Student: The target is dihydrofolate reductase from Bacillota.

Target sequence: MSLSIIAAMDQNQLIGQNGKLPWKLPADLRYFKQTTMGSAIIMGRKTFESIGSPLAGRKNIILSKNKNYSAEGCEIIHSKKEILNRFLVQKKEAFIIGGLKIFQLFLPYCDKLYLTIIEHEFSGDTYFPEIDFDNWIKIQVKKGVTDCENPYEYYHNIYLRKKGK

Starting minibinder: LSKQFYKDFKKFLLKLIKEKDPEKQYKKLEGYLKSKGVDMKKFFKEYGMSLKDVKEDIKKGLFPSMMNYSMFRRGNIQ

Co-folded model of the target and the binder:
Amino acid sequence: MSLSIIAAMDQNQLIGQNGKLPWKLPADLRYFKQTTMGSAIIMGRKTFESIGSPLAGRKNIILSKNKNYSAEGCEIIHSKKEILNRFLVQKKEAFIIGGLKIFQLFLPYCDKLYLTIIEHEFSGDTYFPEIDFDNWIKIQVKKGVTDCENPYEYYHNIYLRKKGK
Amino acid sequence: LSKQFYKDFKKFLLKLIKEKDPEKQYKKLEGYLKSKGVDMKKFFKEYGMSLKDVKEDIKKGLFPSMMNYSMFRRGNIQ
Repeated sequence: MSLSIIAAMDQNQLIGQNGKLPWKLPADLRYFKQTTMGSAIIMGRKTFESIGSPLAGRKNIILSKNKNYSAEGCEIIHSKKEILNRFLVQKKEAFIIGGLKIFQLFLPYCDKLYLTIIEHEFSGDTYFPEIDFDNWIKIQVKKGVTDCENPYEYYHNIYLRKKGK
Repeated sequence: LSKQFYKDFKKFLLKLIKEKDPEKQYKKLEGYLKSKGVDMKKFFKEYGMSLKDVKEDIKKGLFPSMMNYSMFRRGNIQ
């Protein structure tokens, strides 16, 4: 299995406030770029339209039920089933990058979570779906660099789903 | 920097993608930010990029896609 989620959140799993991050953490943007480069990335239409162009160096896949939707430089897939059929049997890793509805849709099927955990409590309105961590093994804990541009304690964690969970 | 700056900058970046010559792309970016009174080095540092990183991304055809994503996630555009 080779379907992963990549996301950043605070200690309460907050991922956003009014459609934006409540923190500045440019080192995490670099981590995101480095981790996903060369891979397929899967996103919702709203996320793509907010970015406005495909993320270079990656295969950009947009999930949209609209059969007439197209975007230059992107592949449009119209159902969860089609994405699962393509990526659950391949060895090459693909990343679910959001938004919230797309995370909710694919969390039950992903075998890896790349979670940046920020040890801070922010105010916001959008939370990552509940994770039953008893079903997951933390296989990496990597402390990020804290400095004036990155003024938080944060960790790049990787979780692997336990077999049969 | 103002909301109007970021709105205009996103539009500029979407047009800048069409310039395929790395040296011309960098010069256009540099000229644009200078014309707006923006210190390019300080600006990109806020997004975790040195000017060397910007040049390398341009050379590899990777710029500016992460900038639009980053500015959106921070609420500076849209």

Tutor: Every structure and binding effect discussed here is predicted by computation, and none is measured in a laboratory.

Student: What does Lys45Ser/Ser65Gly do? The binder's Lys45 forms a salt bridge with target Glu149, and its Ser65 rests on target Leu55 and hydrogen-bonds to the backbone of Ala56.

Tutor: Predicted affinity falls steeply, and the variant cannot be placed reliably on the target. Serine lacks the charge for the salt bridge, while glycine has no hydroxyl and tends to loosen a helix. Either mutation could be responsible.

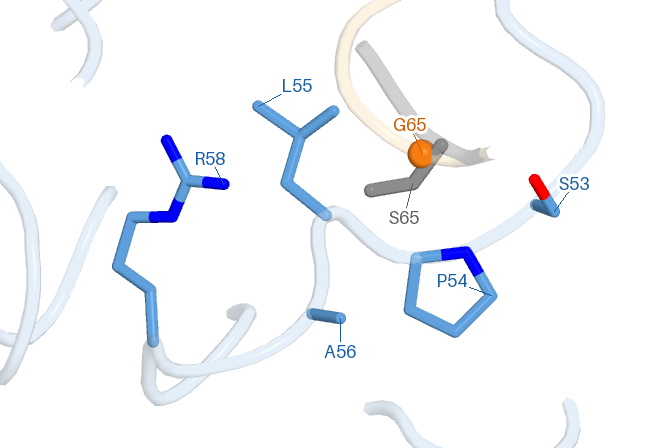
Ser65Gly near target Leu55 and Ala56, with the old side chain in gray, the new in orange and target residues in blue. Here and below, any dashes link polar atoms that lie close in one sampled model; some don't hold up in repeat predictions, and the text doesn't count them.

Student: And Lys10Tyr/Met66Phe? Binder Lys10 hydrogen-bonds to the backbone of target Ser50, and binder Met66 lies against target Phe32, Lys33 and Leu55.

Tutor: The modelled interface deteriorates, leaving the binder's position uncertain. Tyrosine may not reproduce lysine's bond, or a rigid phenyl ring may fit poorly where methionine could bend.

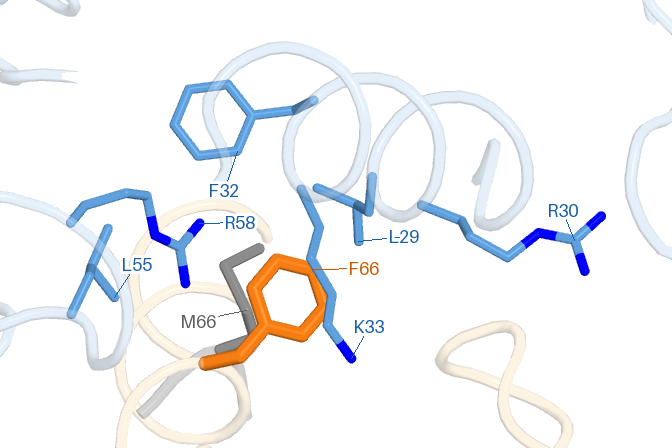
Met66Phe beside target Phe32, Lys33, Leu55 and Arg58.

Student: What about Leu62His/Asn68Asp? Leu62, in a binder loop, contacts target Met37 and Ala56, while the binder's Asn68 sits against target Ile51.

Tutor: There is a large fall in predicted affinity, with no dependable docking. Both mutations put more polar groups against nonpolar side chains, which probably costs water contacts with little in return.

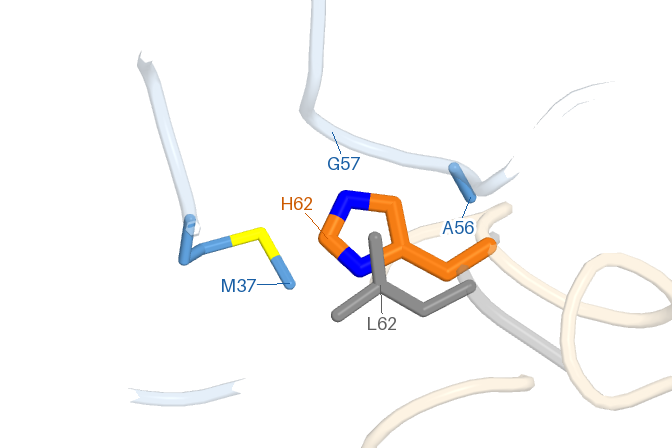
Leu62His with target Met37, Ala56 and Gly57.

Student: Lys10Thr/Asp53Leu changes the lysine bonded to target Ser50 and the aspartate paired with target Arg30. How does it fare?

Tutor: The modelled interface deteriorates badly, and no trustworthy arrangement emerges. Threonine is probably too short to reach Ser50, and leucine cannot form a salt bridge.

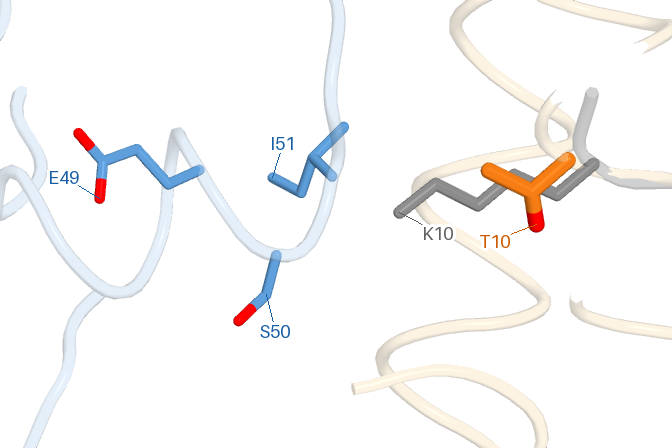
Lys10Thr near target Glu49, Ser50 and Ile51.

Student: Take Lys45Asn/Glu46Leu. These neighbors in the binder's third helix form salt bridges with target Glu149 and Lys24, respectively.

Tutor: Predicted affinity falls sharply here, and the binding geometry is unresolved. Neutralizing both residues removes two complementary charges at once, a plausible cause.

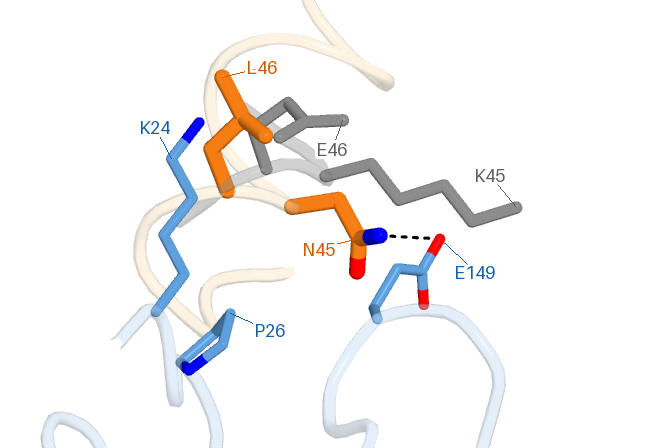
Lys45Asn/Glu46Leu with target Lys24, Pro26 and Glu149.

Student: What happens with Lys10Tyr/Asp57Gly? Binder Lys10 has its bond to target Ser50, and binder Asp57 pairs with target Lys33.

Tutor: A severe deterioration of the modelled interface follows, again without a credible placement. Glycine gives up the charge and may weaken the fourth helix. Lys10Tyr does less harm alongside Met66Phe, but it never appears alone, so its own cost is unknown.

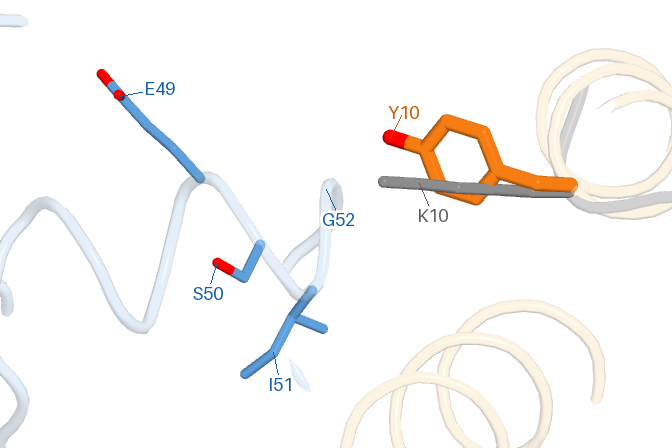
Lys10Tyr, laid onto the earlier design's pose, near target Ser50 and Ile51.

Student: How about Glu46Gln/Arg73Val? Binder Glu46 pairs with target Lys24. Binder Arg73 lies against target Leu21, and their backbones share a hydrogen bond.

Tutor: Predicted affinity falls, and where the binder sits is unclear. Glutamine loses the salt bridge. Valine can still make a backbone bond in principle, but branching so close to the backbone may disturb the fifth helix.

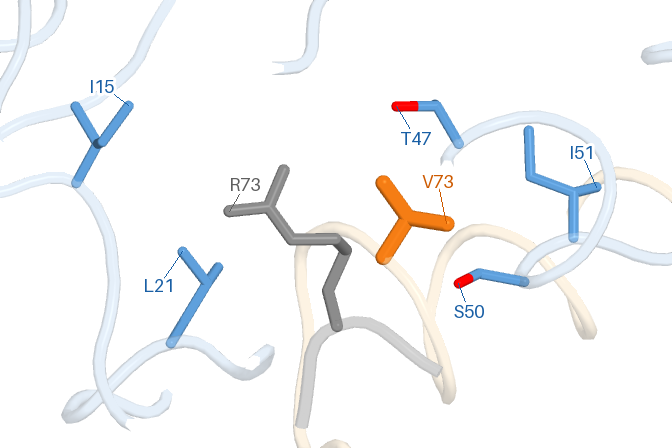
Arg73Val near target Leu21, Thr47, Ser50 and Ile51.

Student: And Asp53Ser/Ser65Gly? That alters the binder's partner for target Arg30 and the serine bonded to target Ala56.

Tutor: The modelled interface deteriorates greatly, with no reliable complex to inspect. A salt bridge and a hydroxyl both disappear, which may explain it. The starting sequence remains the working design.

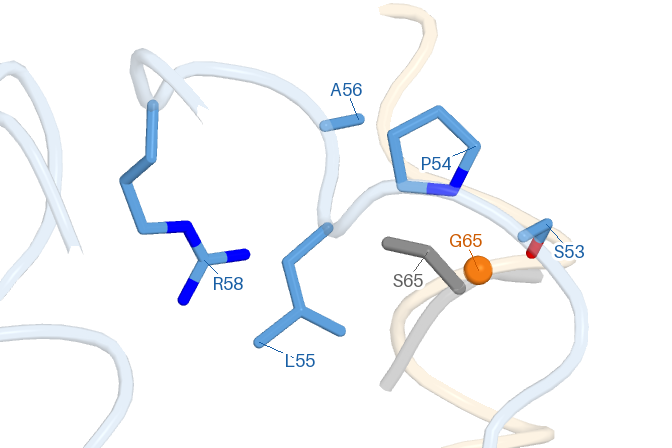
Ser65Gly, laid onto the earlier design's pose, beside target Leu55, Ala56 and Arg58.

Student: What does Met66Asp/Arg74Tyr do? In the binder's fifth helix, Met66 contacts target Phe32, Lys33 and Leu55, while Arg74 lies against target Lys24, another positive residue.

Tutor: Predicted affinity rises greatly, and this becomes the working design. Asp66 loses Phe32 but keeps Lys33 and Leu55, and it forms a salt bridge with target Arg58. Tyr74 nestles among target Leu21, Lys24 and Leu29 and hydrogen-bonds to the backbone of Leu25. Binder Asn68 also gains a hydrogen bond to target Ser53.

The likely lesson is to match each patch. An acid suits the basic residues around position 66, and a neutral ring at 74 relieves charge repulsion while covering leucines. The credit cannot be divided between them.

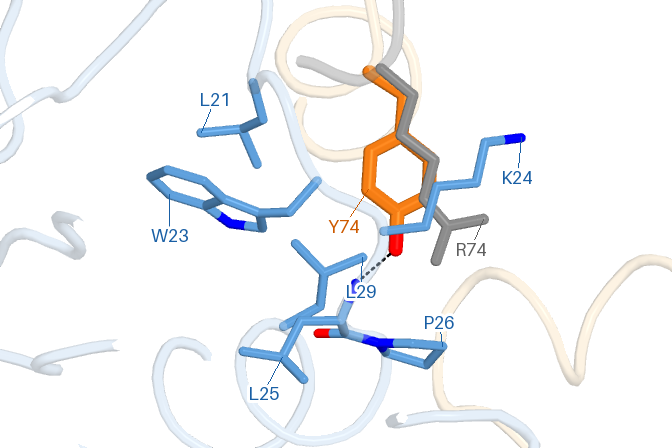
Arg74Tyr among target Leu21, Lys24, Leu25 and Leu29.

Student: From there, what about Arg73Leu/Tyr74Phe? Arg73 has its contact and backbone bond with target Leu21, and Tyr74 has the contacts you just described.

Tutor: Predicted affinity is essentially unchanged, so the working design stays. Leu73 keeps both interactions with Leu21. Phe74 loses the bond to target Leu25 but keeps the other contacts and adds Pro26, while binder Asn68 loses its bond to target Ser53. Unless opposing effects cancel, neither the charge at 73 nor the hydroxyl at 74 seems essential.

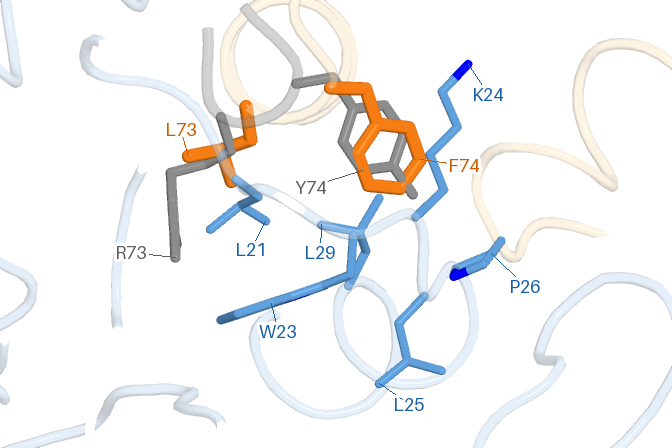
Arg73Leu/Tyr74Phe with target Leu21, Lys24, Leu25, Pro26 and Leu29.

Student: And Tyr47Trp/Tyr74Trp? Binder Tyr47 only grazes target Pro26 and Leu29, whereas Tyr74 sits among Leu21, Lys24 and Leu29 and bonds to Leu25.

Tutor: This time the modelled interface deteriorates. Trp47 meets target Lys24, and Trp74 lies on Trp23 and Lys24, giving up both leucine contacts and the hydrogen bond. Binder Asp66 and Tyr69 now reach target Leu29, and Arg73 replaces Phe72 against target Ser50. The double ring may be too bulky for the tyrosine's site, though Trp47 could share the blame.

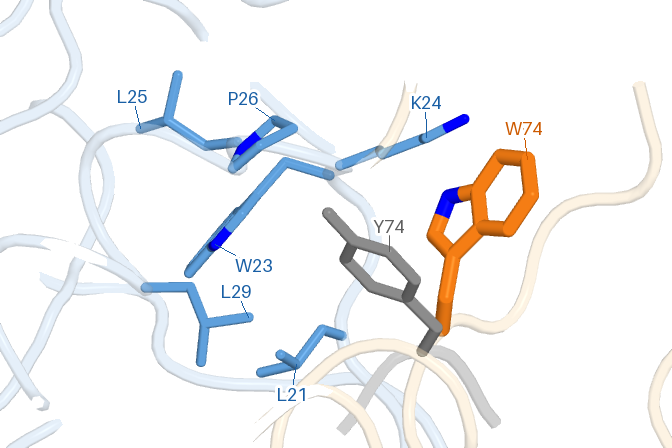
Tyr74Trp near target Leu21, Trp23, Lys24 and Leu29.

Student: What comes of Asn68Met/Ile77Val? Binder Asn68 touches target Ile51 and hydrogen-bonds to its backbone and to Ser53. Ile77, in the binder's tail, just brushes target Ser50.

Tutor: Predicted affinity rises, and both mutations enter the working design. Met68 lies across target Gly52 and Ser53, and Val77 has no persistent target contact. Hydrogen bonds near water often bring little net gain, so covering this loop with a flexible nonpolar chain may be worth more. That would also fit the earlier result with aspartate at 68, although no variant separates Met68 from Val77.

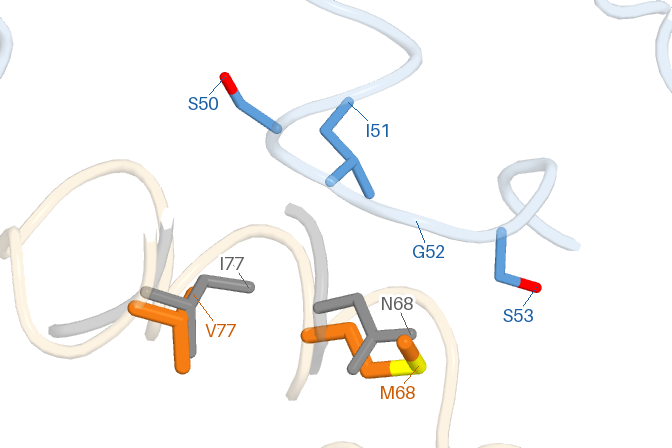
Asn68Met/Ile77Val with target Ser50, Ile51, Gly52 and Ser53.

Student: How does Ser65Glu/Ser70Ala compare? Binder Ser65 still touches target Leu55 and bonds to the Ala56 backbone, and binder Ser70 skims target Leu29.

Tutor: The modelled interface deteriorates dramatically. Glu65 touches Ala56 but loses the hydrogen bond and Leu55, while Ala70 skims Leu29 as before. A new salt bridge between binder Asp66 and target Lys33 does not compensate. Together with the glycine variants, this suggests that position 65 needs a small hydrogen-bond donor.

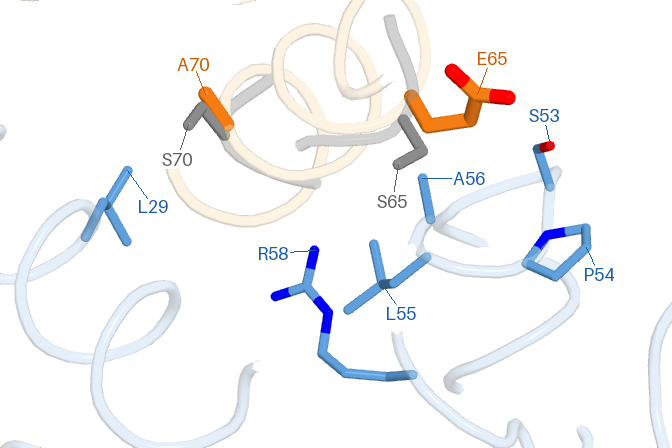
Ser65Glu/Ser70Ala with target Leu29, Leu55, Ala56 and Arg58.

Student: What about Ile17Gln/Arg73Lys? Ile17, in the binder's first helix, has only marginal contact with target Ser53, and Arg73 lies on target Leu21 with their backbones bonded.

Tutor: Predicted affinity falls a long way, and the binder can no longer be positioned with confidence. The old contacts do not explain that well. Since leucine is tolerated at 73, glutamine may be upsetting the binder's own packing, but lysine is not ruled out.

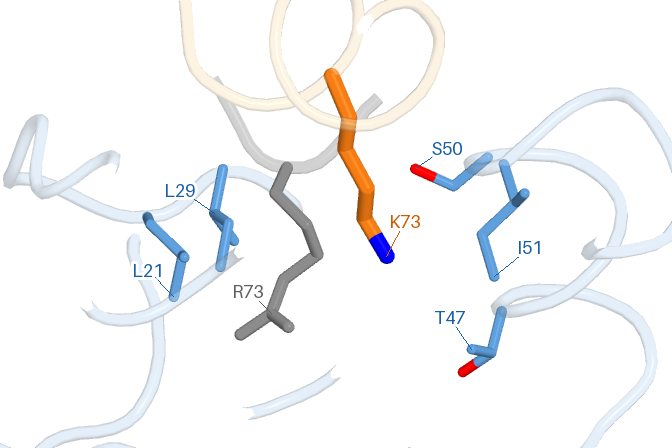
Arg73Lys near target Leu21, Leu29, Ser50 and Ile51.

Student: And Ile17Leu/Leu62Met? Ile17 has that faint contact with target Ser53, and Leu62 rests on target Met37 and Ala56.

Tutor: The result is a large deterioration of the modelled interface. Both new residues keep the old contacts, yet binder Met68 leaves target Gly52 and Ser53, and binder Phe72 leaves Ser50. Binder Tyr69 and Ser70 gain target Leu29, and Tyr74 gains Trp23. Perhaps a changed side-chain shape nudges the fifth helix away from the Ser50 region, but the contacts do not reveal which mutation does it.

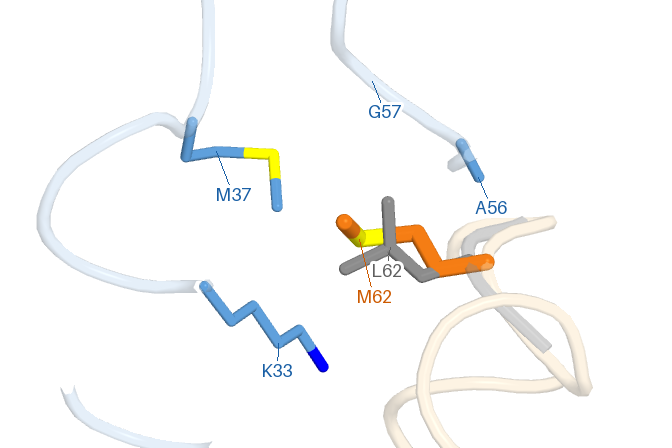
Leu62Met beside target Lys33, Met37, Ala56 and Gly57.

Student: What does Tyr74Ile/Gln78Met do? Binder Tyr74 contacts target Leu21, Lys24 and Leu29 and bonds to Leu25, while the terminal Gln78 hardly reaches target Ser50.

Tutor: Predicted affinity falls heavily, and the binder shifts on the target. Ile74 now touches target Gly19 and Ser50, bonding to Ser50 through its backbone, and Met78 makes a backbone-to-backbone bond with target Gly99. Binder Tyr69 and Ser70 gain target Leu29, but Met68 loses Gly52 and Phe72 loses Ser50 and Ile51. Isoleucine probably cannot fill the ring's site, though Met78 may also encourage the shift.

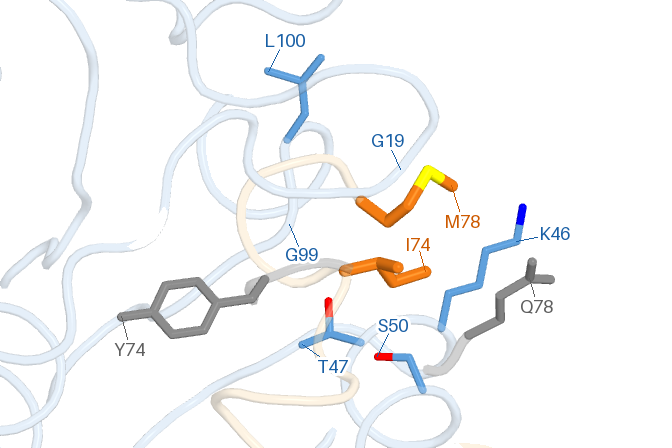
Tyr74Ile/Gln78Met, with the old binder laid onto the new pose, near target Gly19, Ser50 and Gly99.

Student: Which design comes out best overall?

Tutor: The one carrying Met66Asp/Asn68Met/Arg74Tyr/Ile77Val. Its predicted affinity is far above that of the start, and its interface is modelled with confidence.

Final sequence: LSKQFYKDFKKFLLKLIKEKDPEKQYKKLEGYLKSKGVDMKKFFKEYGMSLKDVKEDIKKGLFPSDMMYSMFRYGNVQ

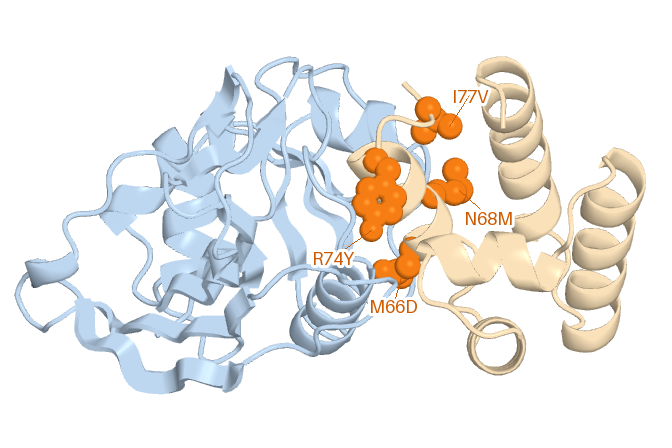
The final complex, with the target in pale blue, the binder in pale orange and side chains that differ from the start as orange spheres.

Student: So what does this target want from a binder?

Tutor: The predictions favor an interface built around the binder's fifth helix. It has a small hydrogen-bond donor at 65 for the target's Ala56 backbone, an acid at 66 facing Arg58, and methionine at 68 over Gly52 and Ser53. The aromatic Tyr69 and Phe72 cover target Phe32, Ser50, Ile51 and Leu55 between them. Position 73 bonds to target Leu21 through its backbone and appears to accept arginine or leucine, while 74 suits tyrosine or phenylalanine.

Around that helix, the predictions favor keeping binder Leu62 on target Met37 and Ala56, Lys10 on the Ser50 backbone, and the backbone of Gly48 bonded to Arg30. Binder Lys45 and Asp57 supply opposite charges for target Glu149 and Lys33. Variants that neutralize binder Glu46 or Asp53 also fare poorly, although their salt bridges are not among the final contacts.

Because the mutations come in pairs, the warnings are tentative. The predictions argue against placing a positive charge beside target Lys24, stripping salt bridges, using glycine or glutamate at 65, and using tryptophan or isoleucine at 74. They also advise caution with binder Ile17 and Leu62, where even a conservative pair of swaps carries a large cost in predicted affinity.